Biochemist: The target is bacterial NH(3)-dependent NAD(+) synthetase: MSDLEAKFRLLRDVVGSYGRVLVAFSGGVDSSFVLRVARDVLGPDVVALTVRSPAVPDYDYQAALRLTQSLGVEHIIVEADETTIPEYAANPVNRCYFCKRHLFELCATEARRRDIQVIADGANVDDLGDYRPGLEAATERAVRHPLIEAGLRKADIRELSRRLGLESWDKPASPCLSSRFPYGTRITHEALARVAKAEGLLHWLGFRECRVRYHEQLARIEVAPTDLPRLLDPEVRSRVIAELRSLGFLYVTVDLQGFRSGSLNESLTTKQGS

The starting design is a 67-residue minibinder: MKDFQLFAEKNGKDQVVASYDGEKKELKVFLDDDPFNPKDYKVYKVPDSSEEKFKLLDEIRKELGLI

Structure prediction before any mutation:
């Protein structure tokens, strides 16, 4: 039995032990895989909960709806606005704690209403870095992490998802829009909407990997370095400038380093505190 | 091209106004105010060129009453 097959078998055993489960379901790779496995193992004893919020890009939402519809899983959708949470809106380095705390409070409320004893999320072994504010919030609500419990890393999850035929198997990571804000910069509903609209335009233009980093009046555009010439084409450049200025940015700029993982955290001098 | 969405202010509220399906290479533009259960929508094939994309974006905005 391969290591991957052993992990998958253990995952099914862990999920099977839950009886009935509410899955915190974002439509991303990890949570989609958890939901699929939970449905395969527990049959009708699975409920999915998705929070719609201005801080979460909706890229995954339509895929999430397709998955729950195809699986016949009850799908609870709760609207929430994290910018009304003062500790979150201050954008501290641990803002994910406050976001996840709110998520799991909503999950707990719905689980209680349905007499469901187990809440599970999509956290995986690669999420076990030194800085884990989201996992701290999960611990406070006794949220289960079946992927961590079975020892799965992101690569394992993608390969098993591919074998199961999940659309999500090759999706890139989709961090929330708060990651476009330097720590300490206040996150408002209007600013999140501005970033979402700007990124939507870039996606429409075919920039697969892009971010619009929020610096108040200044937009700092990150695209794949190989896409820089296309972004700077005069027709594209002129329209992008006009569109982002109409959203309220005064300065429209390009990050010459381009799109890169961890760009937000480059301002930190050491490992992030917990 | 991967799934993505377009956002706009509509009826005083920022909302999803279109959703692109990367498998079908189709953009679904929501004509009603219910993007979660849309009953009235148009489907567009996304053009390849930037010029055609800008023209189509303007057409979509006119269709939605945004310009």
């Amino acid at each position: 039995m391969s290591d991957l097959e052993a992990k998958f078998r253990l995952l099914r055993d862990v999920v099977g032990s839950y009886g009935r489960v509410l899955v915190a379901f974002s439509g991303g790779v990890d949570s989609s895989f958890v939901l699929r496995v939970a449905r395969d193992v527990l049959g009708p004893d699975v409920v999915a909960l998705t929070v719609r919020s201005p801080a979460v890009p909706d890229y995954d939402y339509q895929a999430a709806l397709r998955l729950t519809q195809s699986l016949g899983v009850e799908h609870i959708i709760v609207e929430a606005d994290e910018t009304t949470i003062p500790e979150y809106a201050a954008n501290p380095v641990n803002r994910c704690y406050f976001c996840k705390r709110h998520l799991f409070e909503l999950c707990a409320t719905e689980a209680r209403r349905r007499d469901i004893q187990v809440i599970a999320d999509g956290a995986n072994v690669d999420d076990l870095g030194d800085y884990r504010p989201g996992l701290e919030a999960a611990t406070e609500r006794a949220v289960r992490h079946p992927l961590i419990e079975a020892g799965l890393r992101k690569a394992d999850i993608r390969e098993l998802s591919r074998r199961l035929g999940l659309e999500s198997w090759d999706k890139p990571a989709s961090p929330c829009l708060s990651s476009r804000f330097p720590y300490g910069t206040r996150i408002t509903h209007e600013a999140l909407a501005r970033v979402a609209k700007a990124e939507g335009l870039l996606h429409w233009l075919g920039f697969r990997e892009c971010r619009v980093r929020y610096h108040e009046q200044l937009a700092r555009i990150e695209v794949a370095p190989t896409d820089l010439p296309r972004l700077l084409d005069p027709e594209v450049r002129s329209r992008v400038i006009a569109e982002l200025r109409s959203l309220g940015f005064l300065y429209v700029t390009v990050d010459l380093q381009g799109f890169r993982s961890g760009s937000l955290n480059e301002s930190l001098t050491t490992k992030q505190g917990s | 091209m991967k799934d993505f969405q377009l956002f706009a202010e509509k009826n005083g509220k920022d909302q999803v106004v279109a959703s692109y399906d990367g498998e079908k290479k189709e953009l679904k533009v929501f004509l009603d105010d219910d993007p979660f259960n849309p009953k009235d929508y148009k489907v567009y094939k996304v053009p390849d060129s930037s010029e055609e994309k800008f023209k189509l974006l303007d057409e979509i905005r006119k269709e939605l009453g945004l310009i």

Where do they meet?

Structural biologist: The binder's strands and helix face target helices bearing Trp204, Leu205 and Arg239, plus a loop containing Asp58. Every structure and binding change here is computed, not measured.

Biochemist: How would Gln5→Phe/Phe54→Lys fare against the starting design?

Structural biologist: Likely far worse, with no reliable pose. Gln5, on the binder's first strand, rests against target Asp58, and helical Phe54 against target Leu205, Val236 and Arg239. Lysine probably suits that greasy, positively charged patch poorly.

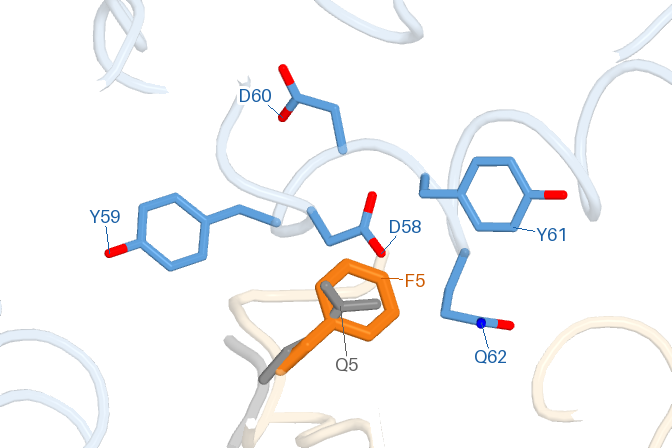
Gln5→Phe overlaid on the earlier pose near target Asp58 and Tyr59, with the old side chain gray, the new orange and target residues blue. Dashes in these pictures mark polar contacts in a single prediction; the text counts only contacts that most of the models share.

Biochemist: True or false: Gln5→Phe/Phe7→Tyr/Arg61→Leu changes binding very little.

Structural biologist: False; predicted binding deteriorates sharply, leaving the placement uncertain. Leucine cannot replace binder Arg61's salt bridge to target Glu243, and tyrosine adds a hydroxyl where Phe7 meets target Asp58 and Ala196. Any of the three could be responsible.

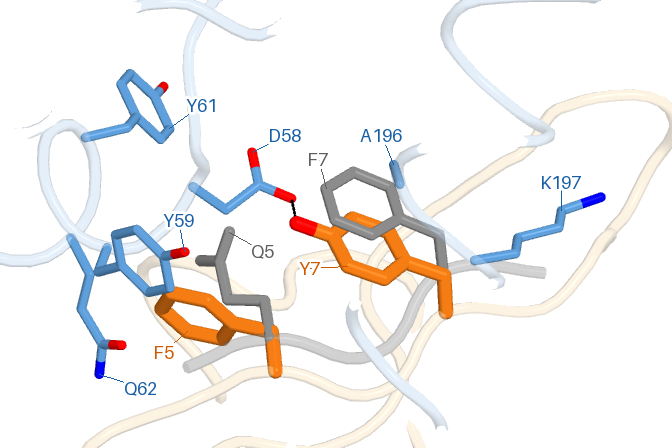
Gln5→Phe/Phe7→Tyr near target Asp58, Tyr59 and Ala196.

Biochemist: Does binding survive Ser50→Asn/Lys53→Leu/Leu57→Phe intact?

Structural biologist: No, it is predicted to weaken greatly, and no convincing complex forms. In the binder's helix, Lys53 hydrogen-bonds to target Trp204, and Leu57 leans on that residue too. Losing the amine or crowding the ring may hurt.

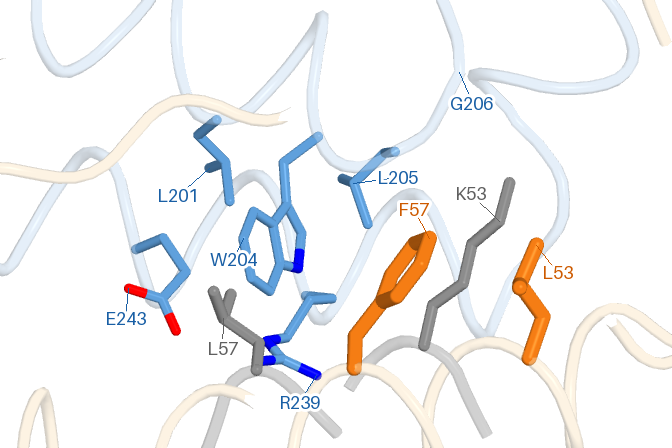
Lys53→Leu/Leu57→Phe beside target Trp204 and Leu205.

Biochemist: How would Leu6→Arg/Asp14→Glu/Phe54→Trp compare?

Structural biologist: Likely much worse, without a dependable pose. Arginine puts charge where binder Leu6 covers target Gly200 and Trp204, a plausible cost. The other substitutions lengthen the salt-bridge partner of target Lys197 and enlarge the ring against target Leu205.

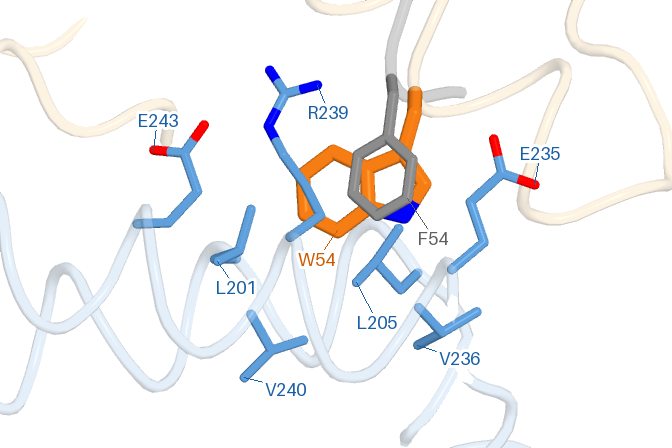
Phe54→Trp among target Leu205, Val236 and Arg239.

Biochemist: True or false: Phe54→Leu/Asp58→Phe makes little difference.

Structural biologist: False; modelled binding falls steeply, and the pose is unresolved. The binder's own Asp58 forms a salt bridge with target Arg239, which Phe54 also touches. Altering both probably loosens the helix's hold there.

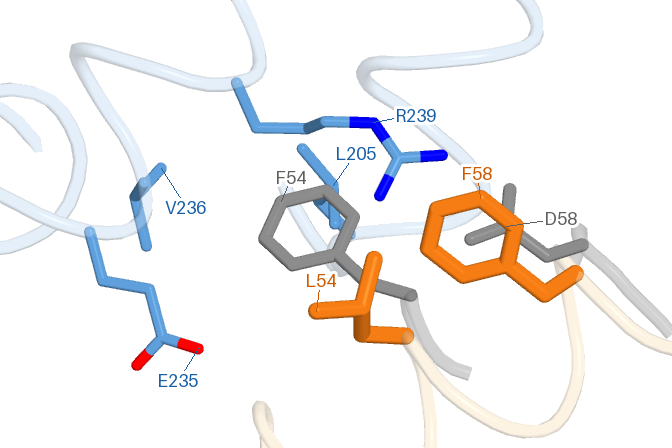
Phe54→Leu/Asp58→Phe overlaid on the earlier pose near target Leu205 and Arg239.

Biochemist: Does binding hold up with Leu27→His/Ser50→Asp/Ile60→Val?

Structural biologist: Yes, and it is predicted to improve, so all three carry forward. Ser50 only grazes target Val236, whereas aspartate packs against it and pairs with target Arg230. His27, on the third strand, keeps leucine's contact with target Trp204, and helical Val60 gains one. The new salt bridge may help, though nothing isolates it.

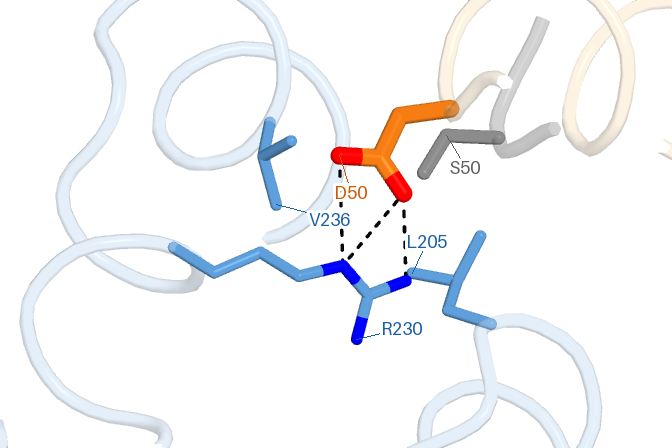
Ser50→Asp near target Arg230 and Val236.

Biochemist: How would Phe54→Leu/Leu57→Val/Val60→Thr fare against this best design so far?

Structural biologist: Likely far worse, with no trustworthy placement. Two helix side chains shrink and another turns polar, presumably thinning the hydrophobic cover over target Trp204 and Leu205.

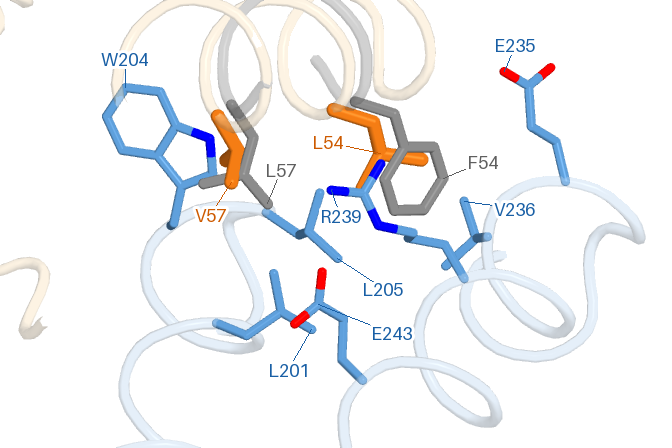
Phe54→Leu/Leu57→Val facing target Trp204, Leu205 and Arg239.

Biochemist: True or false: Asp14→Glu/Ala18→Leu/Asp50→Pro leaves binding much the same.

Structural biologist: False; predicted binding drops heavily. Proline still touches target Val236 but forfeits the Arg230 salt bridge, a likely contributor. On the second strand, Glu14 retains the bridge to target Lys197, and Leu18, like alanine, hardly reaches target Trp204.

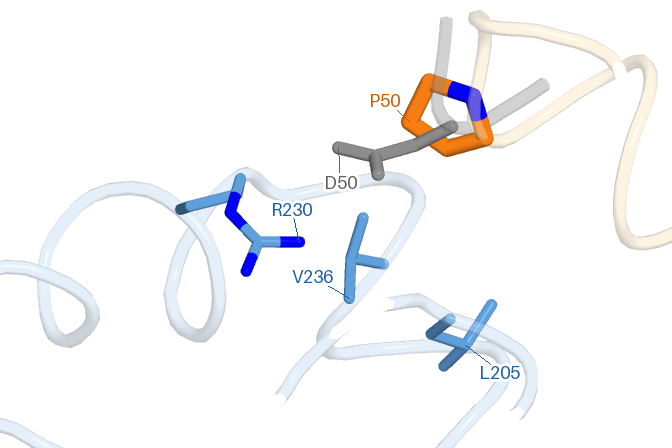
Asp50→Pro near target Arg230 and Val236.

Biochemist: Does binding survive Asp3→Glu/Gln5→Met/Asp58→Tyr?

Structural biologist: Not intact; it is expected to weaken. Glu3, in a binder loop, gains a salt bridge to target Arg66. But Met5, while touching the target's Asp58 loop, loses glutamine's hydrogen bond to the Tyr59 backbone, and binder Tyr58 gives up the Arg239 bridge for no lasting contact. Those losses apparently outweigh the gain.

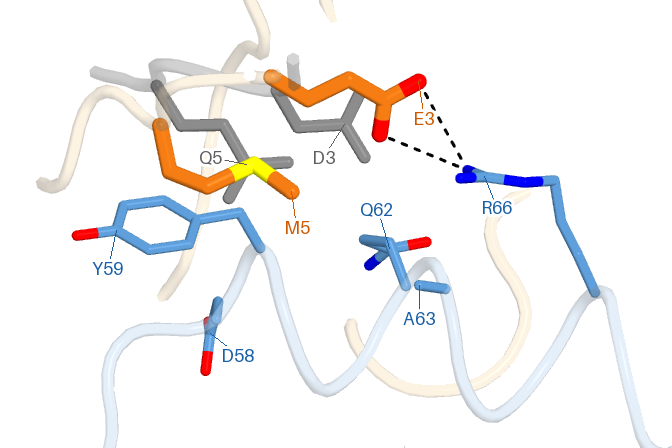
Asp3→Glu/Gln5→Met near target Tyr59, Gln62 and Arg66.

Biochemist: How would Phe54→Leu/Asp58→Tyr do?

Structural biologist: Likely far worse than the best design so far. Leucine keeps target Leu205 and Arg239 but misses Val236, and tyrosine again leaves Arg239 without its bridge. Both the ring and the charge may matter.

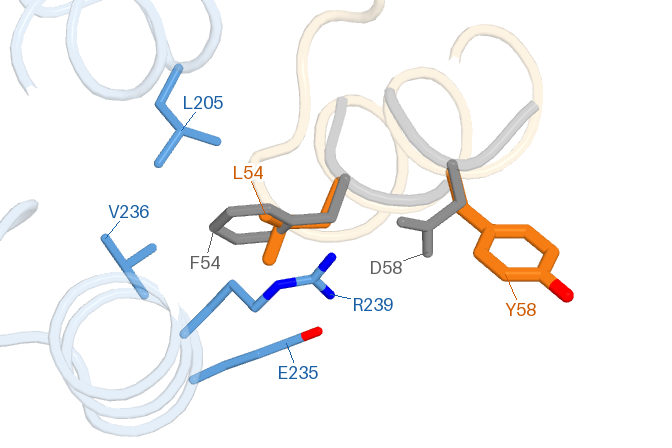
Phe54→Leu/Asp58→Tyr near target Leu205, Val236 and Arg239.

Biochemist: True or false: Gln5→Trp/His27→Phe barely affects binding.

Structural biologist: False; computed binding deteriorates. Trp5 lies against target Tyr59 and Gln62 without glutamine's hydrogen bond, while Phe27 touches target Trp204 as histidine does. Extra bulk seems a poor trade for polar bonding here.

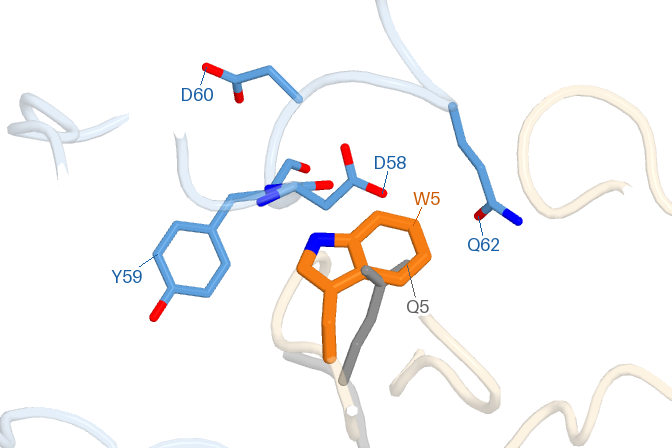
Gln5→Trp beside target Tyr59 and Gln62.

Biochemist: Does binding come through Phe4→Tyr/Tyr20→Ile/Phe36→Tyr intact?

Structural biologist: Yes, with a large predicted improvement, making this the best design so far. Both new tyrosines add hydrogen bonds, perhaps through their hydroxyls: Tyr4, on the first strand, to the target's Arg208 backbone, and Tyr36, in a loop, to target Asp58. Tyr20 only brushes target Arg208, but Ile20 settles against His203 and Trp204. Binder His27 also gains a hydrogen bond to the Trp204 backbone. The credit cannot be divided.

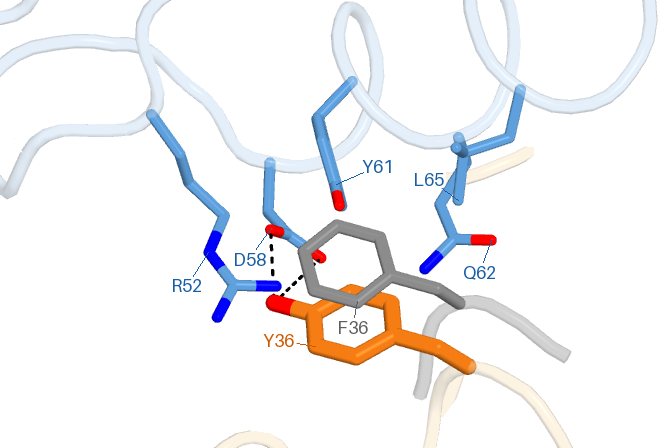
Phe36→Tyr among target Arg52, Asp58 and Tyr61.

Biochemist: How would Glu51→Ile/Phe54→Trp/Leu57→Met fare against that?

Structural biologist: Likely worse. Yet Ile51 removes a like charge near target Glu235, Trp54 extends its packing to target Val240 and Glu243, and Met57 stays on target Trp204. Binder Lys2 loses a salt bridge to target Glu167, but the local contacts don't explain the decline.

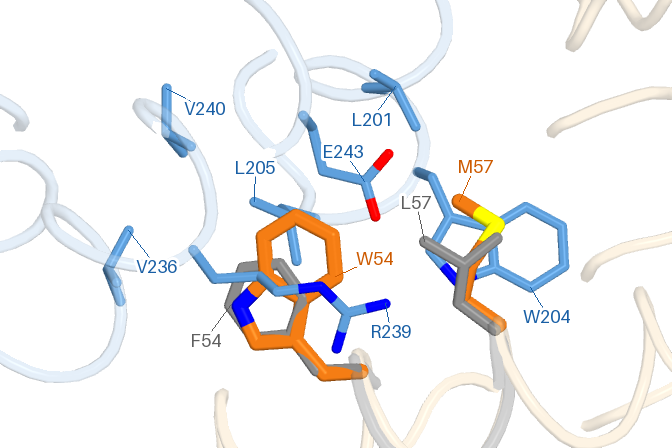
Phe54→Trp/Leu57→Met near target Trp204, Arg239 and Val240.

Biochemist: True or false: Lys53→Tyr/Phe54→Gln/Arg61→Gln changes little.

Structural biologist: False; predicted binding deteriorates greatly, and no credible pose remains. The helix loses the lysine that hydrogen-bonds to the target's Leu205 backbone, the ring against Leu205 and the arginine paired with Glu243, probably too much at once.

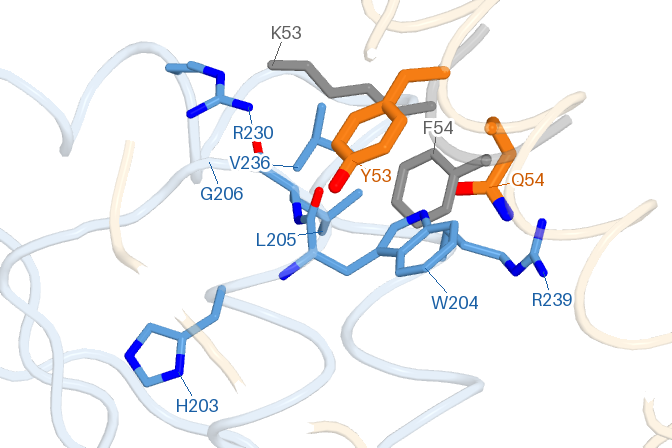
Lys53→Tyr/Phe54→Gln overlaid on the earlier pose near target Trp204, Leu205 and Arg239.

Biochemist: Does binding survive Gln5→His/Val16→Pro intact?

Structural biologist: Yes, and it is predicted to improve, so both stay. Gln5 now merely touches target Asp58, whereas His5 hydrogen-bonds to it through backbone and side chain. Pro16, in the second strand, gives up valine's contact with that aspartate. Histidine's bonding plausibly helps, though proline may contribute indirectly.

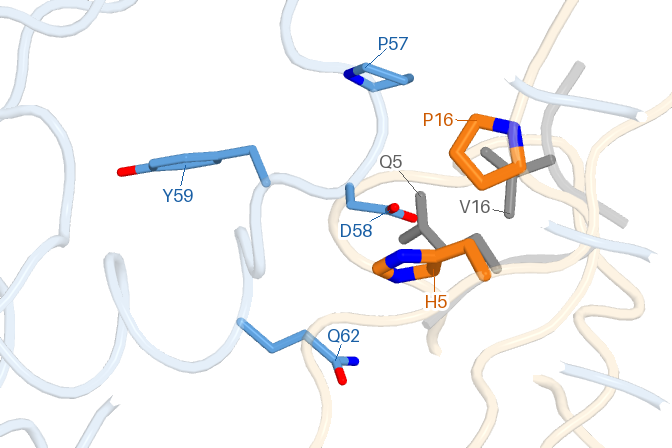
Gln5→His/Val16→Pro near target Pro57 and Asp58.

Biochemist: Which design comes out best overall?

Structural biologist: That mutant, predicted to bind far better than the start, with a confidently modelled interface. It carries Phe4→Tyr/Gln5→His/Val16→Pro/Tyr20→Ile/Leu27→His/Phe36→Tyr/Ser50→Asp/Ile60→Val: MKDYHLFAEKNGKDQPVASIDGEKKEHKVFLDDDPYNPKDYKVYKVPDSDEEKFKLLDEVRKELGLI

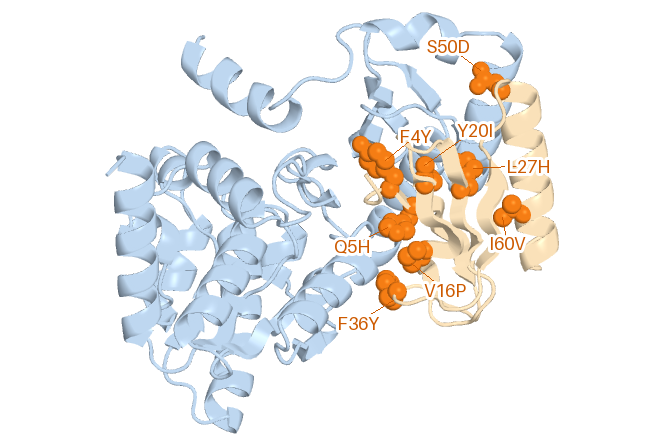
The whole final complex, target pale blue and binder pale orange, with side chains differing from the start as orange spheres.

Biochemist: So what does this target want from a binder?

Structural biologist: The predictions favor aliphatic side chains around target Trp204, from binder Leu6, Ile20, Leu56, Leu57 and Val60, with Phe54 against target Leu205 and Arg239 and Phe7 against Ala196. Around that core they favor hydrogen-bonding groups: binder Tyr4, His27 and Lys53 to the target backbone, and His5 to target Asp58. Binder Tyr36 rests on target Arg52 and Tyr61, though its hydrogen bond does not persist. Opposite charges complete the interface, pairing binder Asp14, Asp50, Asp58 and Arg61 with target Lys197, Arg230, Arg239 and Glu243, respectively.

They disfavor replacing binder Phe54 or Leu57, putting large hydrophobic residues at position 5, and trading salt bridges for uncharged side chains. Every mutant combines substitutions, so each single-position preference remains an inference.